Side chain by side chain: a minibinder for a phage connector protein

The starting design is a 69-residue minibinder that lays two helices against a phage gp6-like head-tail connector protein from Oxalobacteraceae.

Target sequence: MFLTPELAKGYQRIVGNDEDDVIALILSAAERNALVYLNRQVFADSAAMEAAITAGTAGEFPMVIEDDIKLGILKLFGDMYENREDSVLAVSVARLPLGSRELLRPHRIGNGV

Starting binder sequence: STYMERQRKFAEKVIGELFEQYKKAAEKASPKSQRKIEFFKNFLINVSEELVEIYGSDFFKEIIKELKQ

Backbone model:
Amino acid sequence: MFLTPELAKGYQRIVGNDEDDVIALILSAAERNALVYLNRQVFADSAAMEAAITAGTAGEFPMVIEDDIKLGILKLFGDMYENREDSVLAVSVARLPLGSRELLRPHRIGNGV
Amino acid sequence: STYMERQRKFAEKVIGELFEQYKKAAEKASPKSQRKIEFFKNFLINVSEELVEIYGSDFFKEIIKELKQ
């Protein structure tokens, strides 16, 4: 996880704790959906990435997370939390919402079409 | 293995872990969270359906089958 539930709640201006169970799930989904889109392992910092490289678990194109990726994840979290599906979030991981997609696309590996 | 095979395996790992997390959250969800849990289930179905289209993976077909029970 690269972001905290507290940061996600702050971004989305969520008050109270009565949705914490689903907020954690949605934030995890936003992070994991971004990872599938990027098609690479993303690490919280250089130490984590170097440890994974040494262990042989970093994959071919490891990277350390950057602020635009964090913002892309937060925008996706907000879209999912608000159910802005409503028509838009019915799309798959390959068709992220425009705001998130533009932030993530520069870091994507193996984008065929 | 090819780039496409690596992409498929990575997607299976990431979405598989998310599916397990969904099951735990759905089991524990408060009444206030039920609409968002249902939205999230439909999100997982849609993502898994597209990944079947991209990769032809039985892994994602099984996830869809479990979600639609």

The binder's first helix runs along the target helix that carries L25, A29, R32 and V36, with its beginning near target loop residue E60. The second helix crosses target V22 and M80 and reaches the loop at S92. Every structure and binding change here is computed, not measured. Each variant is built on the current lead, the best design so far.

The first variant, R6P, replaces an arginine in the first helix that forms a salt bridge with target E60. With this substitution, predicted affinity holds steady. Proline makes no lasting contact, while binder F43 picks up target N33 and binder E50 gains hydrogen bonds to the target backbone. Those gains may offset the lost bridge. The starting design stays the lead.

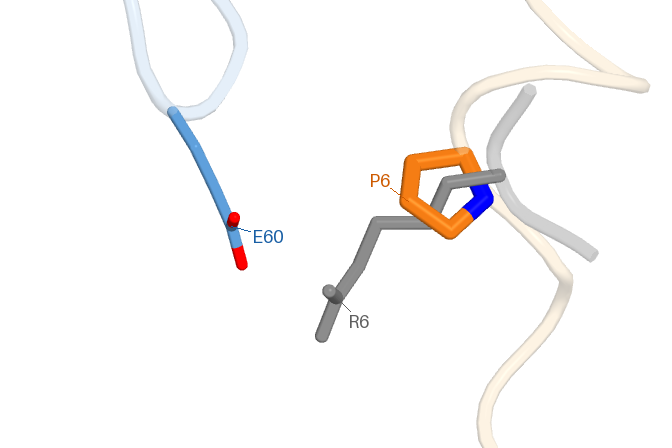
R6P beside target E60, with the old side chain in gray, the new one in orange and target residues in blue. Here and below, any dashes link polar atoms that lie close in one sampled model; some don't hold up in repeat predictions, and the text doesn't count them.

V14L lengthens a valine in the first helix that rests on target R32 and V36. The variant is predicted to enhance affinity and becomes the current lead. Leucine lies against target L35 and V36, and binder F43 gains contact with target N33. The extra carbon probably lets the side chain cover this hydrophobic patch more fully.

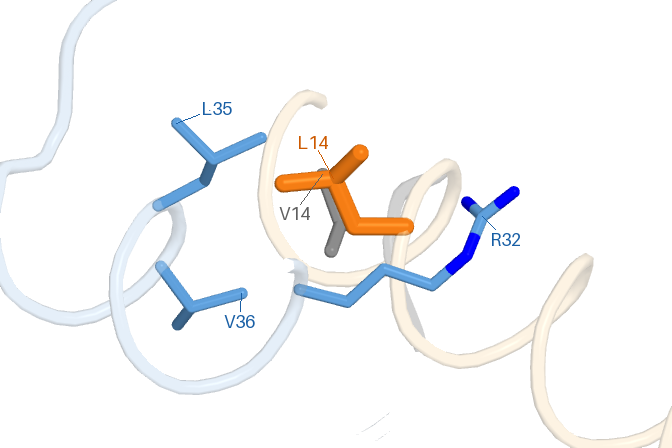
V14L with target R32, L35 and V36.

A11Q and V47L come together. Binder A11 sits on target V36, while V47, in the second helix, grazes target V91, S92 and V93. Predicted binding is worse than that of the current lead. The complex cannot be modelled reliably, so no contacts explain the drop. Glutamine may be too large and polar beside V36, but either substitution could be responsible.

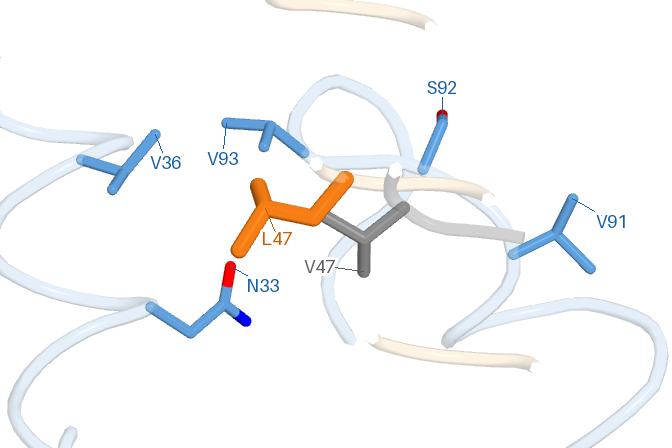
V47L with target N33, V36, V91, S92 and V93.

K36M and L51I both alter the second helix. K36 lies against target E19, V22 and Y81 and hydrogen bonds to the Y81 backbone, while L51 touches target V93. The modelled hold on the target is looser. Methionine touches target V22 and R84 but cannot donate that hydrogen bond, and isoleucine makes no consistent contact. Binder Y22 and F40 also lose some packing. Either substitution could account for the loss.

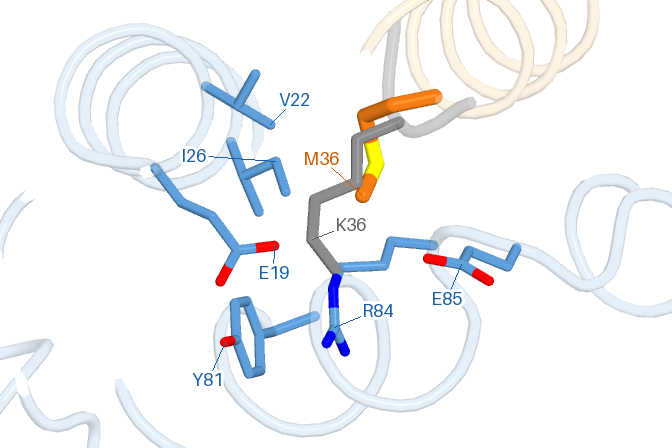
K36M among target E19, V22, Y81 and R84.

Y22M replaces a tyrosine in the first helix that leans on target L25. The substitution leaves predicted affinity about where it was, and it is not kept. Methionine touches the same leucine, suggesting that this contact needs nonpolar surface more than it needs an aromatic ring.

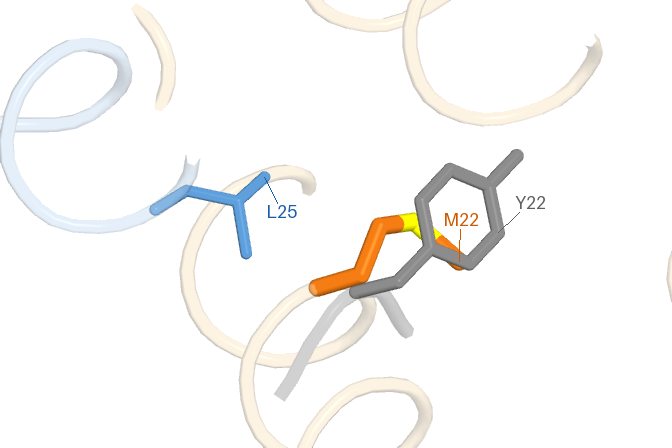
Y22M beside target L25.

The next variant combines L14F, at the leucine on target L35 and V36, with F40K, at a phenylalanine in the second helix that sits among target L25, I26, A29 and M80. It is predicted to lower affinity sharply, and no dependable bound structure emerges. Burying lysine's charge among nonpolar residues is probably costly, and a ring might crowd position 14, but the two effects cannot be separated.

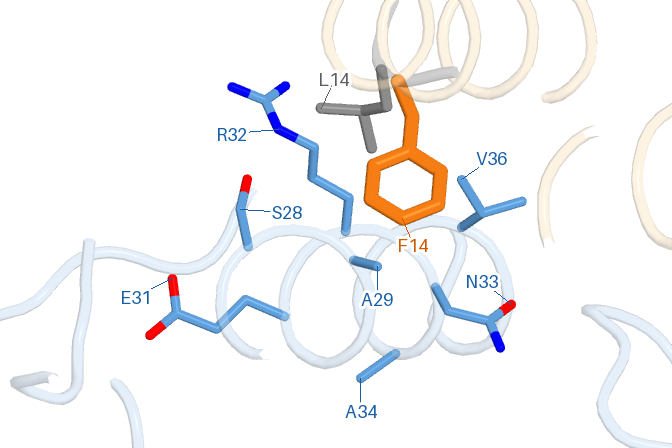
L14F laid onto the earlier design's pose, near target A29, R32, N33 and V36.

L18Q puts an amide where a leucine in the first helix lies across target S28, A29 and R32. Computed binding is worse than the current lead's. Glutamine keeps only the contact with A29, although binder Q21 gains a hydrogen bond to target R32. A polar tip is probably a poor match for alanine's methyl group and the hydrocarbon stem of arginine.

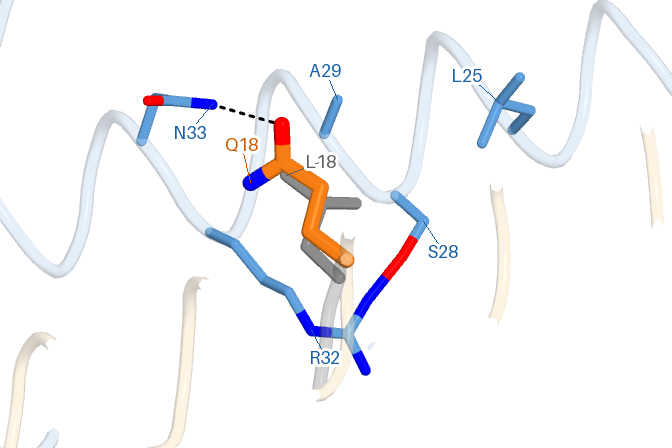
L18Q with target S28, A29 and R32.

R35M removes the charge from an arginine in the second helix that pairs with target E85. The predicted hold is neither tighter nor looser, so the lead is unchanged. Methionine finds no stable partner, while binder L14 gains contact with target R32. The salt bridge may be worth little, as is common where water competes for both charges.

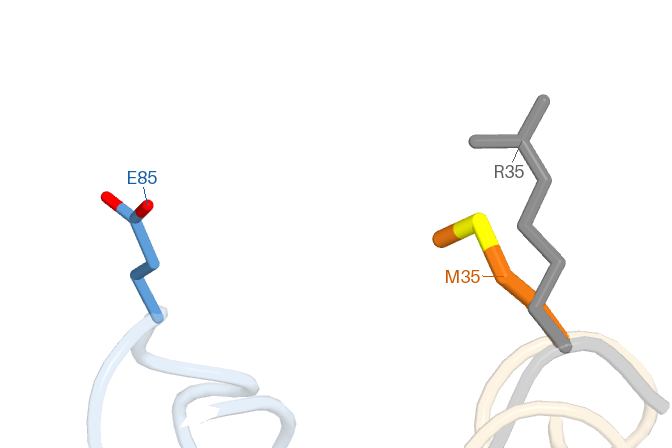
R35M beside target E85.

Y3R and I54K change two residues on the fringe of the interface: Y3, in the first helix, just brushes target E60, and I54, in the second, just reaches target A94. With this pair, predicted affinity rises greatly, and both substitutions enter the current lead. R3 forms a salt bridge with target E60 and rests against F61, whereas K54 sits near the like charge of target R108. The new bridge looks the likelier source of the gain, but neither substitution is tested alone.

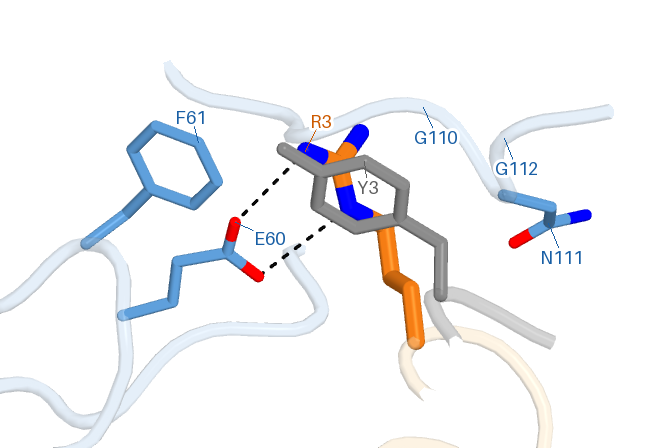
Y3R with target E60, F61 and N111.

Q21E puts a negative charge on a residue in the first helix that hydrogen bonds to target S28. The variant is predicted to preserve affinity and is not carried forward. Glutamate keeps that bond and adds a salt bridge to target R32, but binder N46 and E50 each lose a hydrogen bond. Since binder E17 already pairs with R32, a second acid may add little.

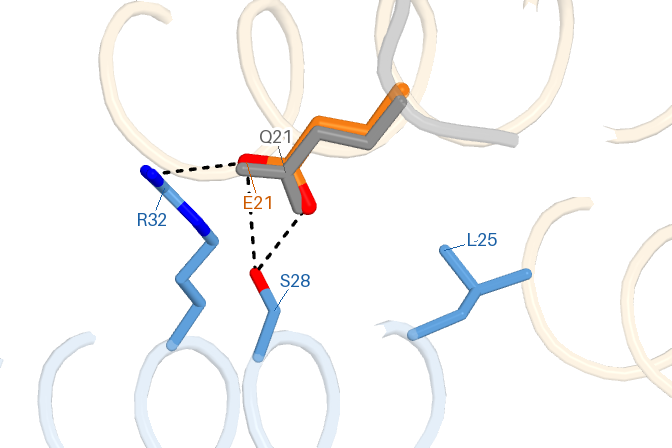
Q21E with target L25, S28 and R32.

K28R and E50K are made together. Binder K28 hardly meets target D21, while E50 hydrogen bonds to target S92 and the backbone of V93 and A94. Predicted binding is far worse than that of the current lead, and the binder's placement is uncertain. Lysine cannot accept hydrogen bonds from backbone amides as glutamate can, which makes E50K the more plausible cause, though K28R may contribute.

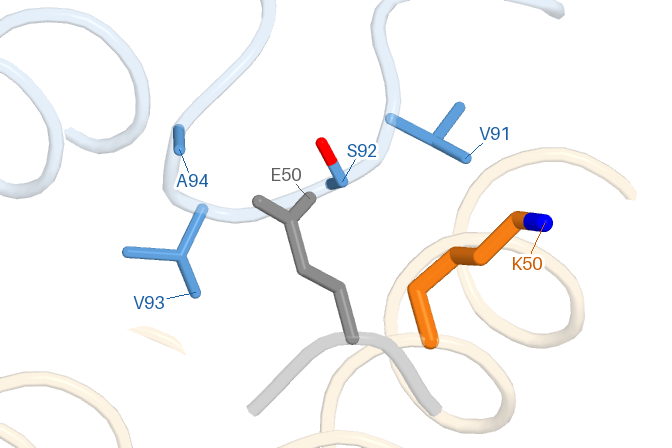
E50K beside target V91, S92, V93 and A94.

L18S returns to the leucine on target S28, A29 and R32. The computed hold is much looser. Serine only skims the target, and binder L14, I15 and F43 lose contacts too. Together with L18Q, this suggests that position 18 needs nonpolar bulk, which glutamine partly supplies and serine lacks.

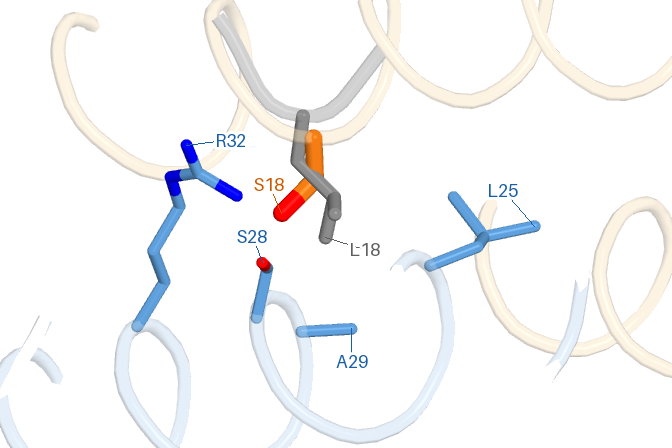
L18S with target L25, S28, A29 and R32.

L14P replaces the leucine that now touches target R32, L35 and V36. With this substitution, predicted affinity falls steeply. Proline keeps the contacts with R32 but loses L35 and V36. Uncovering that patch probably hurts, and proline may also strain the middle of the helix.

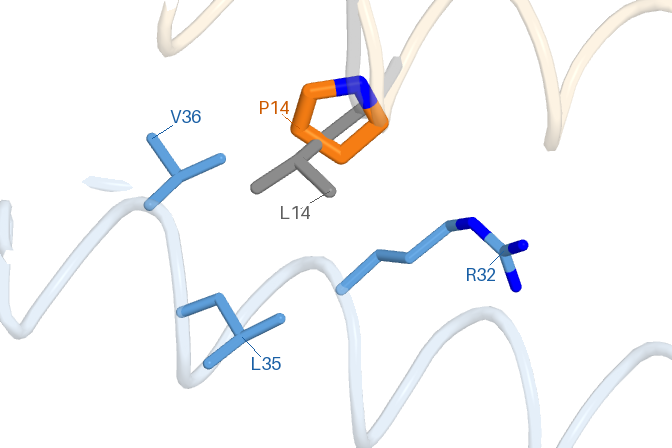
L14P with target R32, L35 and V36.

F40I swaps the ring among target L25, I26, A29 and M80 for a smaller, branched side chain. The variant is predicted to enhance affinity and becomes the current lead. Isoleucine touches only L25 and I26, while binder K36 gains contact with target I26 and binder K54 no longer sits close to target R108. A compact hydrophobic residue may let the helix settle better, though the contacts do not clearly explain the gain.

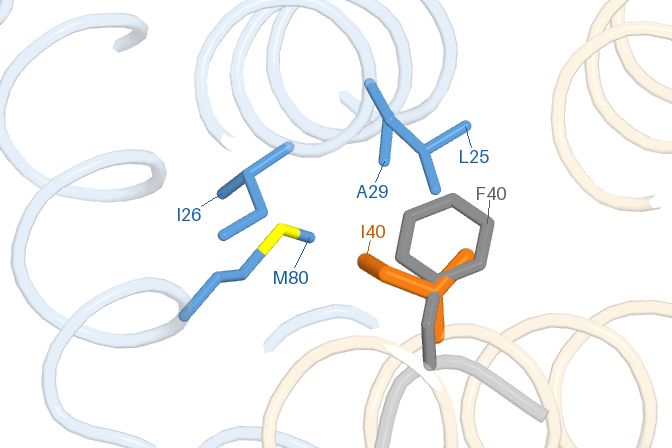
F40I among target L25, I26, A29 and M80.

Q21E and V47L now appear as a pair. Binder Q21 hydrogen bonds to target S28, and V47 lightly touches target N33 and V91 through V93. Modelled binding is on par with the current lead, which stays. Glutamate again bridges to target R32, and leucine remains at the edge of contact. This hints that A11Q caused the earlier loss in its pairing with V47L, though the background has changed.

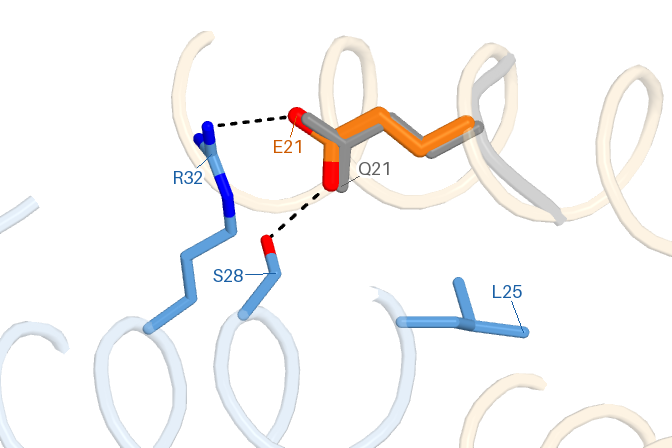
Q21E, in the paired variant, with target L25, S28 and R32.

A25R puts a long, charged side chain in place of an alanine in the first helix that just touches target L25. The predicted hold is much looser. There is no trustworthy bound structure to inspect, but arginine may simply not fit where the helices run close together.

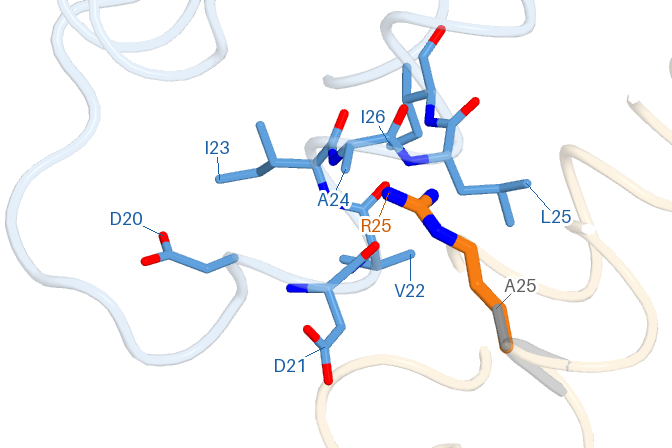
A25R laid onto the earlier design's pose, near target D21, V22 and L25.

The best design overall carries Y3R, V14L, F40I and I54K, and it is predicted to bind far better than the start.

Final binder sequence: STRMERQRKFAEKLIGELFEQYKKAAEKASPKSQRKIEFIKNFLINVSEELVEKYGSDFFKEIIKELKQ

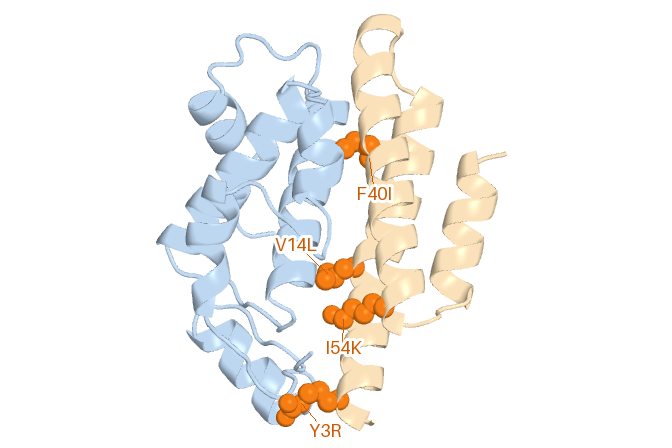
The whole final complex, with the target in pale blue, the binder in pale orange and the side chains that differ from the start as orange spheres.

Against this target, the predictions favor a core of medium-sized aliphatic side chains: leucine at binder position 14 over target L35 and V36, leucine at 18 against A29 and R32, and isoleucine at 40 on L25 and I26. Around that core they favor arginine at 3 facing target E60, lysine at 36 near E19 and Y81, glutamate at 50 for the S92 to A94 loop, and leucine at 51 on V93, although the evidence for these four comes from paired substitutions. Binder positions 6, 21, 22 and 35 tolerate the replacements tried, so a salt bridge gained or lost does not always matter. The predictions argue against polar residues at 18, proline at 14 and arginine at 25, and more tentatively against lysine at 40 or 50 and glutamine at 11.